# Nanobody edits against a bacterial DNA-binding HTH domain-containing protein

Target sequence: MLAEGRSGISSGPLDDIPAMDTVISDHIRRVLGFTKGRVHGKCGAADILRMNPSTLRYRMDKLGLTYGKNYRK

Starting nanobody, numbered sequentially along the chain: QVQLQESGGGVVGPGGSLRLACAFSGRIDGFIAAAWFRQTPGEERDFVAAISRDSSDASYGDFVEGRFTITRDNAKNTVNLQMNFLKPEDTADYYCAALFREGGGYFEVYWGQGTQVTVSS

Structure prediction before any mutation:
Amino acid sequence: MLAEGRSGISSGPLDDIPAMDTVISDHIRRVLGFTKGRVHGKCGAADILRMNPSTLRYRMDKLGLTYGKNYRK
Amino acid sequence: QVQLQESGGGVVGPGGSLRLACAFSGRIDGFIAAAWFRQTPGEERDFVAAISRDSSDASYGDFVEGRFTITRDNAKNTVNLQMNFLKPEDTADYYCAALFREGGGYFEVYWGQGTQVTVSS
């Protein structure tokens, strides 16, 4: 769609900026790779990310991330 | 950027001891945390122990039961796992992993190739 003034096409630097949920998901996913899905405990994902474990689990559930015993990566 | 090399595995009798080492080479200024995992054939990796750049903060898997100690030696750029009172159930490949901060706000996970520990009579 290249209609004037109504196009969904953007040519500015903001096109390279990922959505917040994507950034948050990628950040969490990298830490989960290290912990192999472990969330609680020292050096678990919540500790590394400086979050309460229950809060982190809630956010991961909302973002569709797997963790804990279901983690495979 | 960072390579991890495990050493110290081998064969030992029940009740014996081994000391595993995980040596870091390359960039060490971004170090966040290191961990040991173990894997037996047909099973997923089990968490053994982890330590942060503040070495007073260690955690252990339940099966460790106080028998293993993880430490960091900053002078040698190693993370060590002292394993005491070894049982046949501890037989596994032991892997170290490390989490490093990279440029641009990224984290990167590095893994060693593993070192075999065999506890047999």

All structures and effects on binding reported here were computed, not measured.

## 1. A33→F and L99→Y

With A33→F in CDR1 and L99→Y in CDR3, the mutant was a far poorer predicted binder than the starting sequence. Both original residues had rested against target F34, and L99 also reached target I48. The mutant could not be placed reliably on the target. Two added aromatic rings may have crowded F34, although neither edit was tested alone.

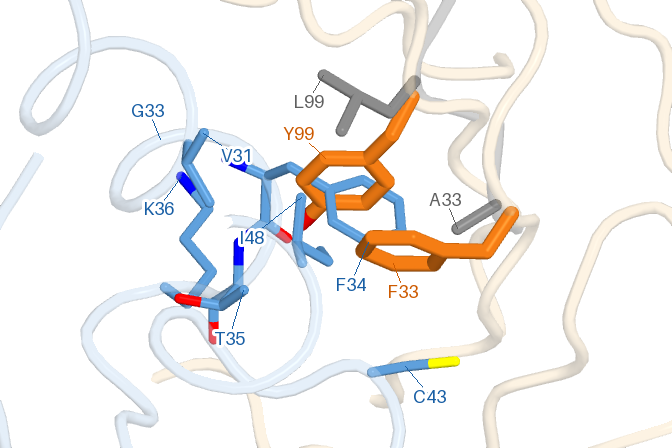
A33→F and L99→Y laid onto the parent's pose near target F34 and I48, with old side chains gray, new ones orange and target residues blue. Only one of the repeated predictions is pictured each time, with dashes for its possible hydrogen bonds; the text counts only contacts that most of the models share.

## 2. V109→T

The CDR3 edit V109→T was predicted to strengthen binding greatly, and this mutant became the parent sequence. Valine and threonine both lay against target F34, so the contacts did not explain the gain. Threonine keeps valine's branched shape but trades a methyl for a hydroxyl, which may suit a partly exposed site.

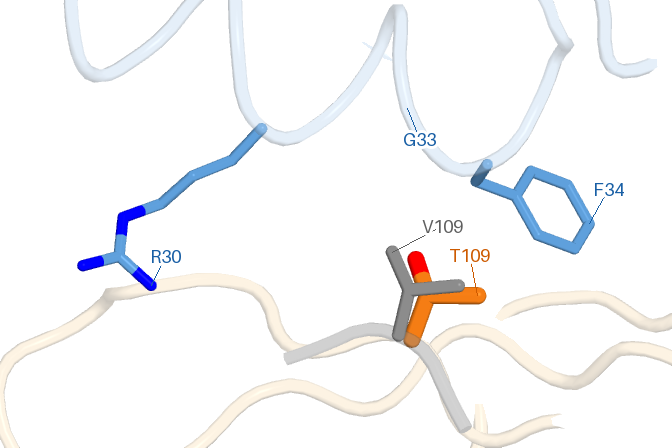
V109→T beside target R30, G33 and F34.

## 3. A97→G and Y106→R

Computed binding went up with A97→G and Y106→R, both in CDR3, and the pair was carried forward. Losing the methyl at 97 left only faint contact with target F34. Y106 had grazed target R30, whereas arginine lay against it despite their shared positive charge. Framework R45 also settled against target K36. Closer packing may have outweighed repulsion, but neither edit could be credited separately.

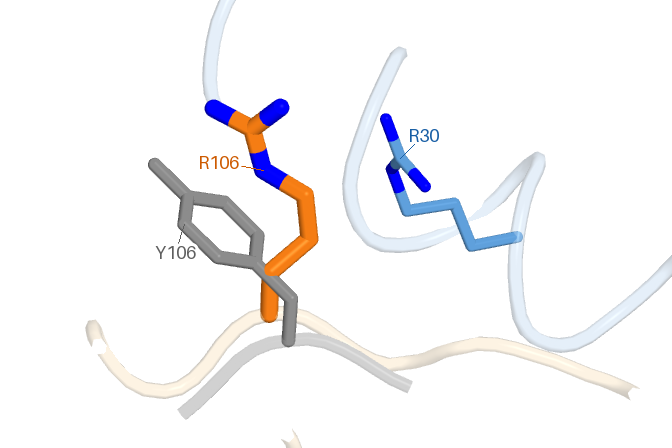
Y106→R next to target R30.

## 4. S52→R and F107→P

Combining S52→R in CDR2 with F107→P in CDR3 gave a better predicted binder, which became the parent sequence. S52 had hardly reached target C43, while the longer arginine leaned on C43 and formed a salt bridge with target D47. Proline kept phenylalanine's contacts with target H27 and V31 and rested against R30, though the backbone hydrogen bond to R30 disappeared. Either the charge pairing or a stiffer CDR3 could have helped.

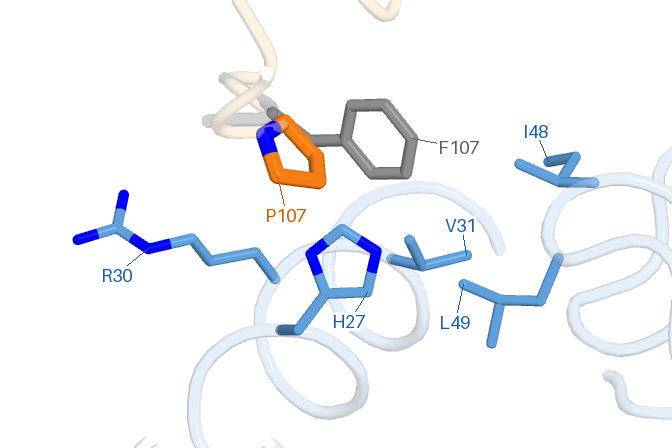
F107→P among target H27, R30, V31, I48 and L49.

## 5. A35→V and P107→L

The mutant carrying A35→V in CDR1 and P107→L in CDR3 scored level with the parent sequence in silico and was not kept. Valine touched target F34 as alanine had. Leucine retained target H27 and restored the backbone hydrogen bond to R30, but gave up proline's packing against R30 and V31. Both edits may have been tolerated, or their effects may have cancelled.

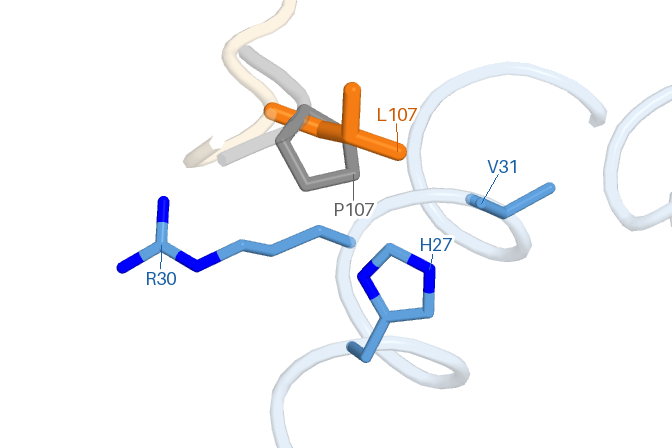
P107→L facing target H27, R30 and V31.

## 6. A50→L

A50→L in CDR2 sent computed binding sharply down. Alanine had sat against target C43. Leucine reached both C43 and target F34, but the hydrogen bond between binder S59 and target R38 was lost. The extra bulk probably displaced its neighbors, at a cost that the added hydrophobic contact could not repay.

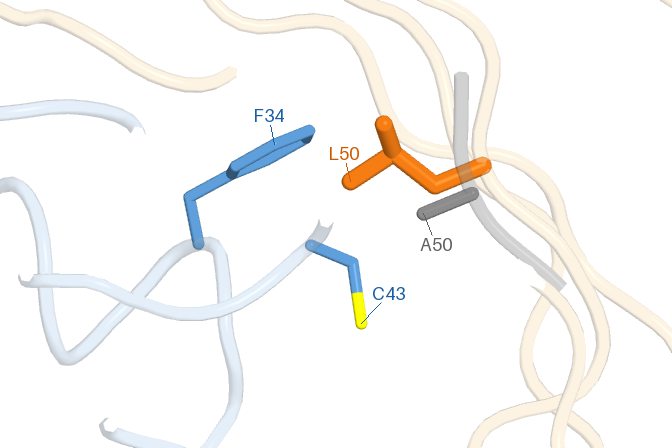
A50→L with target F34 and C43.

## 7. S59→R

Another CDR2 edit, S59→R, was predicted to weaken binding. Serine had hydrogen-bonded to target R38 and to the backbone of target K42. Arginine still lay against K42 and found the backbone of target H40, but it lost serine's bonds and brought a positive charge close to R38. This basic loop seemed better served by a small, neutral hydroxyl.

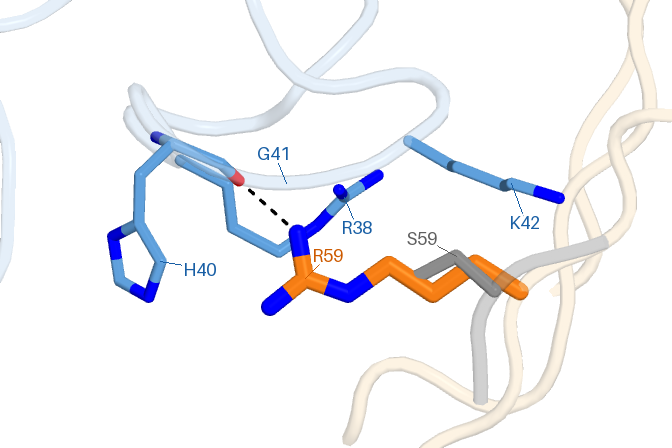
S59→R beside target R38, H40, G41 and K42.

## 8. R106→P and T109→Y

With R106→P and T109→Y in CDR3, the mutant underperformed the parent sequence by a wide margin in silico. Proline stayed against target R30 without arginine's charge, and tyrosine spread beyond target F34 to R30 and G33. Framework F37 gained target T35 and R38, and binder P107 gained a backbone hydrogen bond to R30. However, P107 lost target V31, and binder S59 lost its bond to R38. These scattered changes suggested that the nanobody had shifted to a less favorable fit.

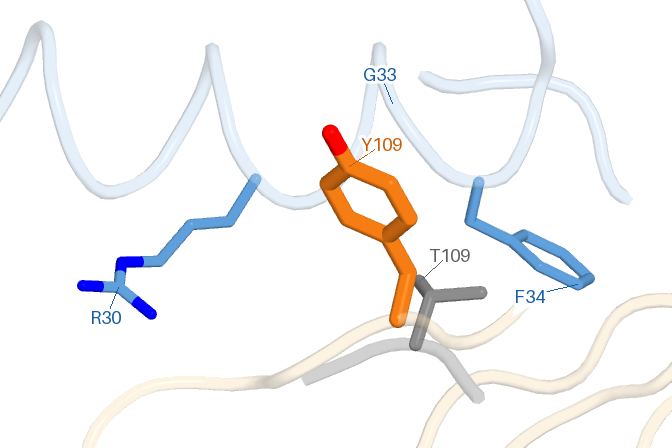
T109→Y alongside target R30, G33 and F34.

## 9. R106→Y and T109→Q

The CDR3 pair R106→Y and T109→Q made a poorer predicted binder. The restored tyrosine only brushed target R30, where arginine had made firm contact. Glutamine kept target F34 and extended to G33. The cause could have been looser packing at 106, a polar side chain too long for 109, or both.

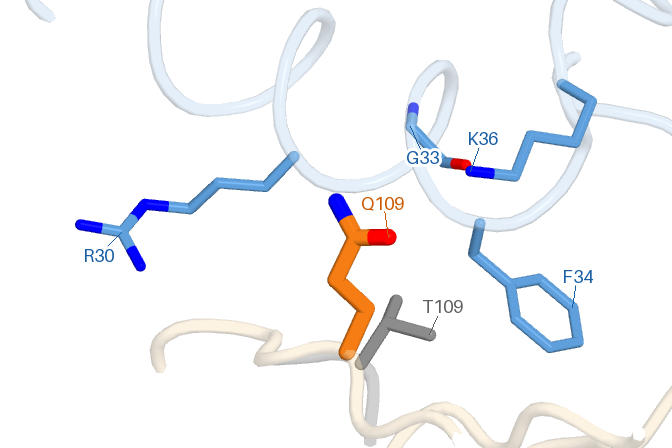
T109→Q near target R30, G33, F34 and K36.

## 10. A35→E and E108→Q

Computed binding fell steeply with A35→E in CDR1 and E108→Q in CDR3. The new glutamate remained against target F34 and formed a salt bridge with target R38, while binder S59 lost its bond to that arginine. At 108, the salt bridge with target R30 became a neutral hydrogen bond, and binder P107 gained a backbone bond to R30. Burying a charge beside F34 and removing one beside R30 were both plausible costs.

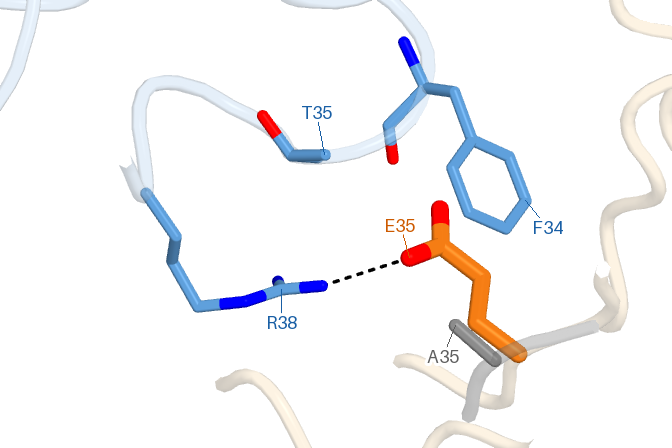
A35→E with target F34, T35 and R38.

## 11. G105→W

G105→W in CDR3 left computed binding essentially unchanged, and the parent sequence was retained. Tryptophan, like glycine, only skimmed target H27. The position probably lay at the rim of the interface, where a large ring had room but little to grip.

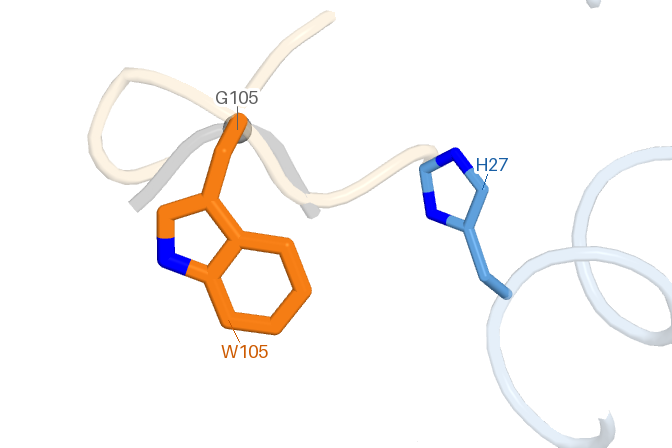
G105→W near target H27.

## 12. D57→W and L99→A

D57→W in CDR2 together with L99→A in CDR3 was predicted to weaken binding severely. D57 had formed a salt bridge with target K42, and L99 had contacted target F34 and I48. No dependable binding geometry emerged for the mutant. Removing a charge pair and most of a hydrophobic side chain likely deprived both loops of their hold.

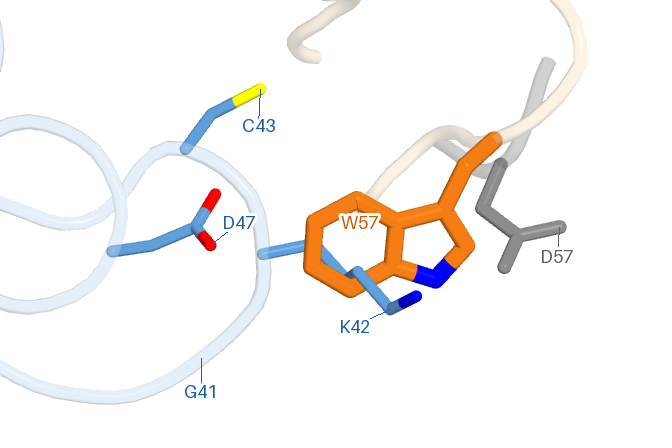
D57→W laid onto the parent's pose near target G41, K42, C43 and D47.

## 13. L99→H

The single CDR3 edit L99→H scored far below the parent sequence in silico. Histidine kept target F34 but touched R30 in place of I48, and binder P107 lost its packing against target H27, R30 and V31. A flat, polar ring apparently could not reproduce leucine's fit against the hydrophobic helical surface, and the disturbance seemed to spread along the loop.

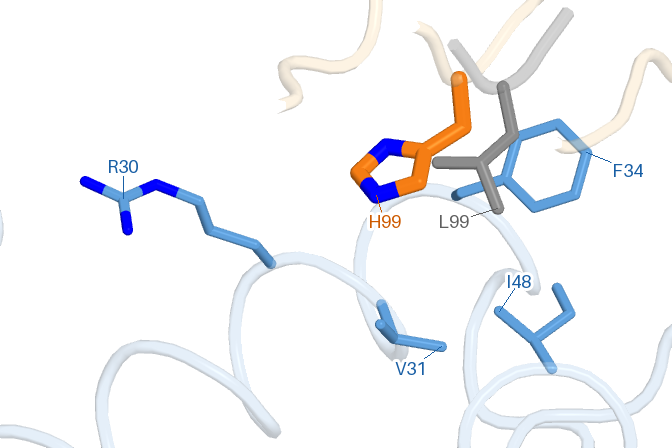
L99→H among target R30, V31, F34 and I48.

## 14. A34→Y and T109→I

A34→Y in CDR1 with T109→I in CDR3 yielded a much poorer predicted binder. Binder position 34 was only marginally in contact with target F34 before and after. Isoleucine kept F34 and added target G33, and binder P107 gained a backbone hydrogen bond to target R30. The contacts did not account for the drop. Isoleucine may have been too bulky, or tyrosine may have strained the nanobody's own core.

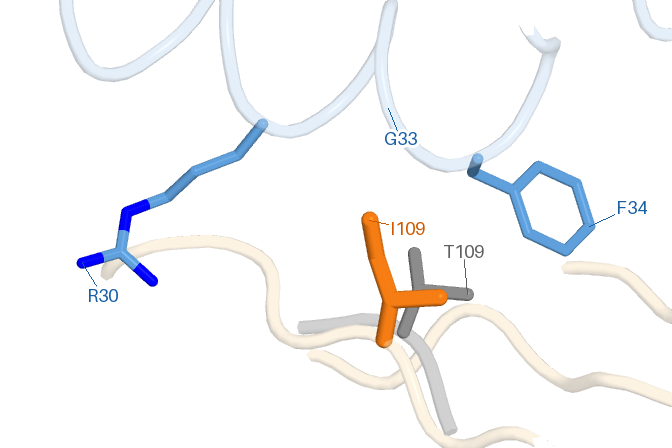
T109→I beside target R30, G33 and F34.

## 15. A33→I and D57→Y

Computed binding dropped heavily with A33→I in CDR1 and D57→Y in CDR2. The parent's A33 had nestled against target F34, and its D57 had paired with target K42. The mutant's position on the target was too uncertain to assign contacts. Crowding at F34 or loss of the salt bridge could have been responsible, echoing mutants 1 and 12.

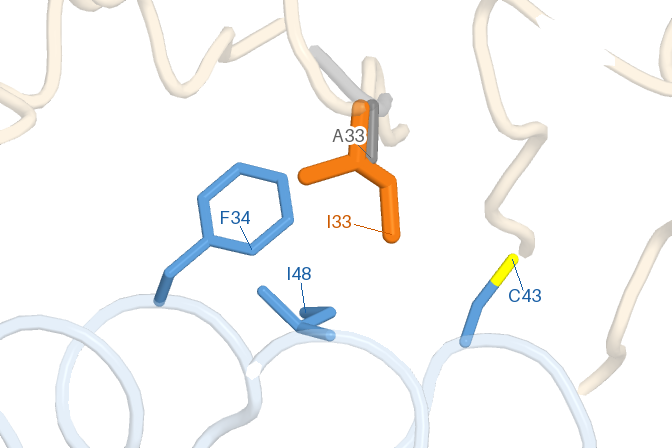
A33→I near target F34, C43 and I48.

## 16. A98→P and L99→F

A98→P and L99→F, adjacent in CDR3, were predicted to weaken binding substantially. Proline lost alanine's slight touch on target F34. Phenylalanine contacted target R30, V31 and F34 but no longer I48, which binder R52 now reached. Binder P107 lost target H27 and V31, as it had with histidine at 99. That resemblance suggested that a ring here pushed the loop out of place, although proline may also have distorted the backbone.

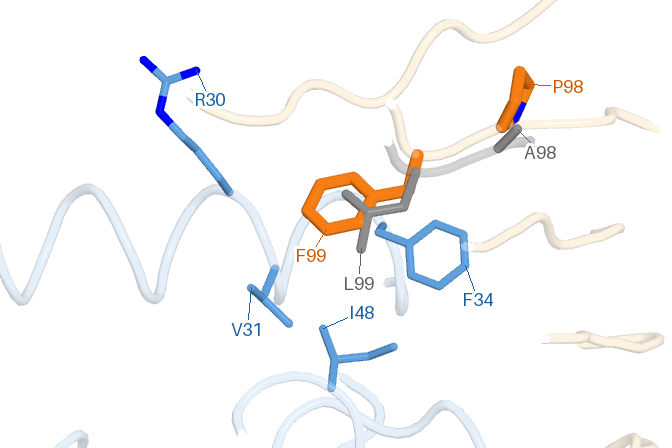
L99→F and A98→P with target R30, V31, F34 and I48.

## The best design and what the target favors

Mutant 4 remained the best design, carrying S52→R, A97→G, Y106→R, F107→P and V109→T. It was a far better predicted binder than the starting nanobody, and its interface was modelled with confidence.

Final sequence: QVQLQESGGGVVGPGGSLRLACAFSGRIDGFIAAAWFRQTPGEERDFVAAIRRDSSDASYGDFVEGRFTITRDNAKNTVNLQMNFLKPEDTADYYCGALFREGGGRPETYWGQGTQVTVSS

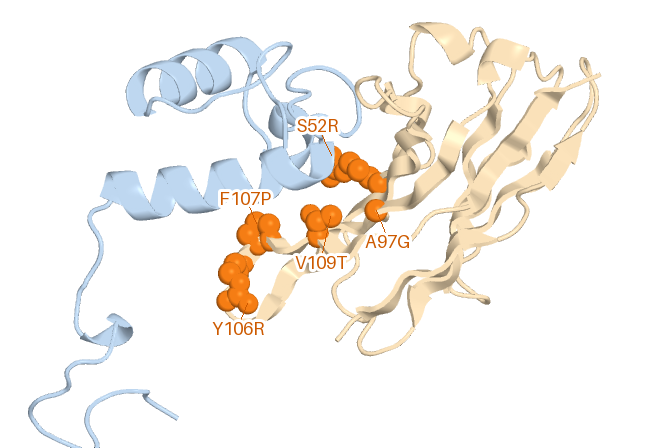
The whole final complex, with the target pale blue, the binder pale orange and side chains that differ from the start shown as orange spheres.

The predictions favored a close fit around target F34, provided by binder A33, A35, L99, T109 and W111. The clearest preferences were threonine over valine at 109 and leucine at 99, where it also reached target I48. Every mutant that replaced L99, or enlarged position 33 or 109, fared worse, though mostly alongside a second edit.

Around that center, the favored design paired opposite charges: binder R52 with target D47, D57 with target K42, and E108 with target R30. Binder R106 and P107 covered the helix bearing target H27, R30 and V31, while framework F37, R45 and F47 met target K36 and R38. CDR2 did best with a small alanine at 50 against target C43 and a hydrogen-bonding serine at 59.

The predictions argued against extra bulk at 50, rings at 99 and a positive charge at 59, and less directly against a charge at 35 or the loss of the acids at 57 and 108. Added contacts tended not to pay when they displaced existing ones.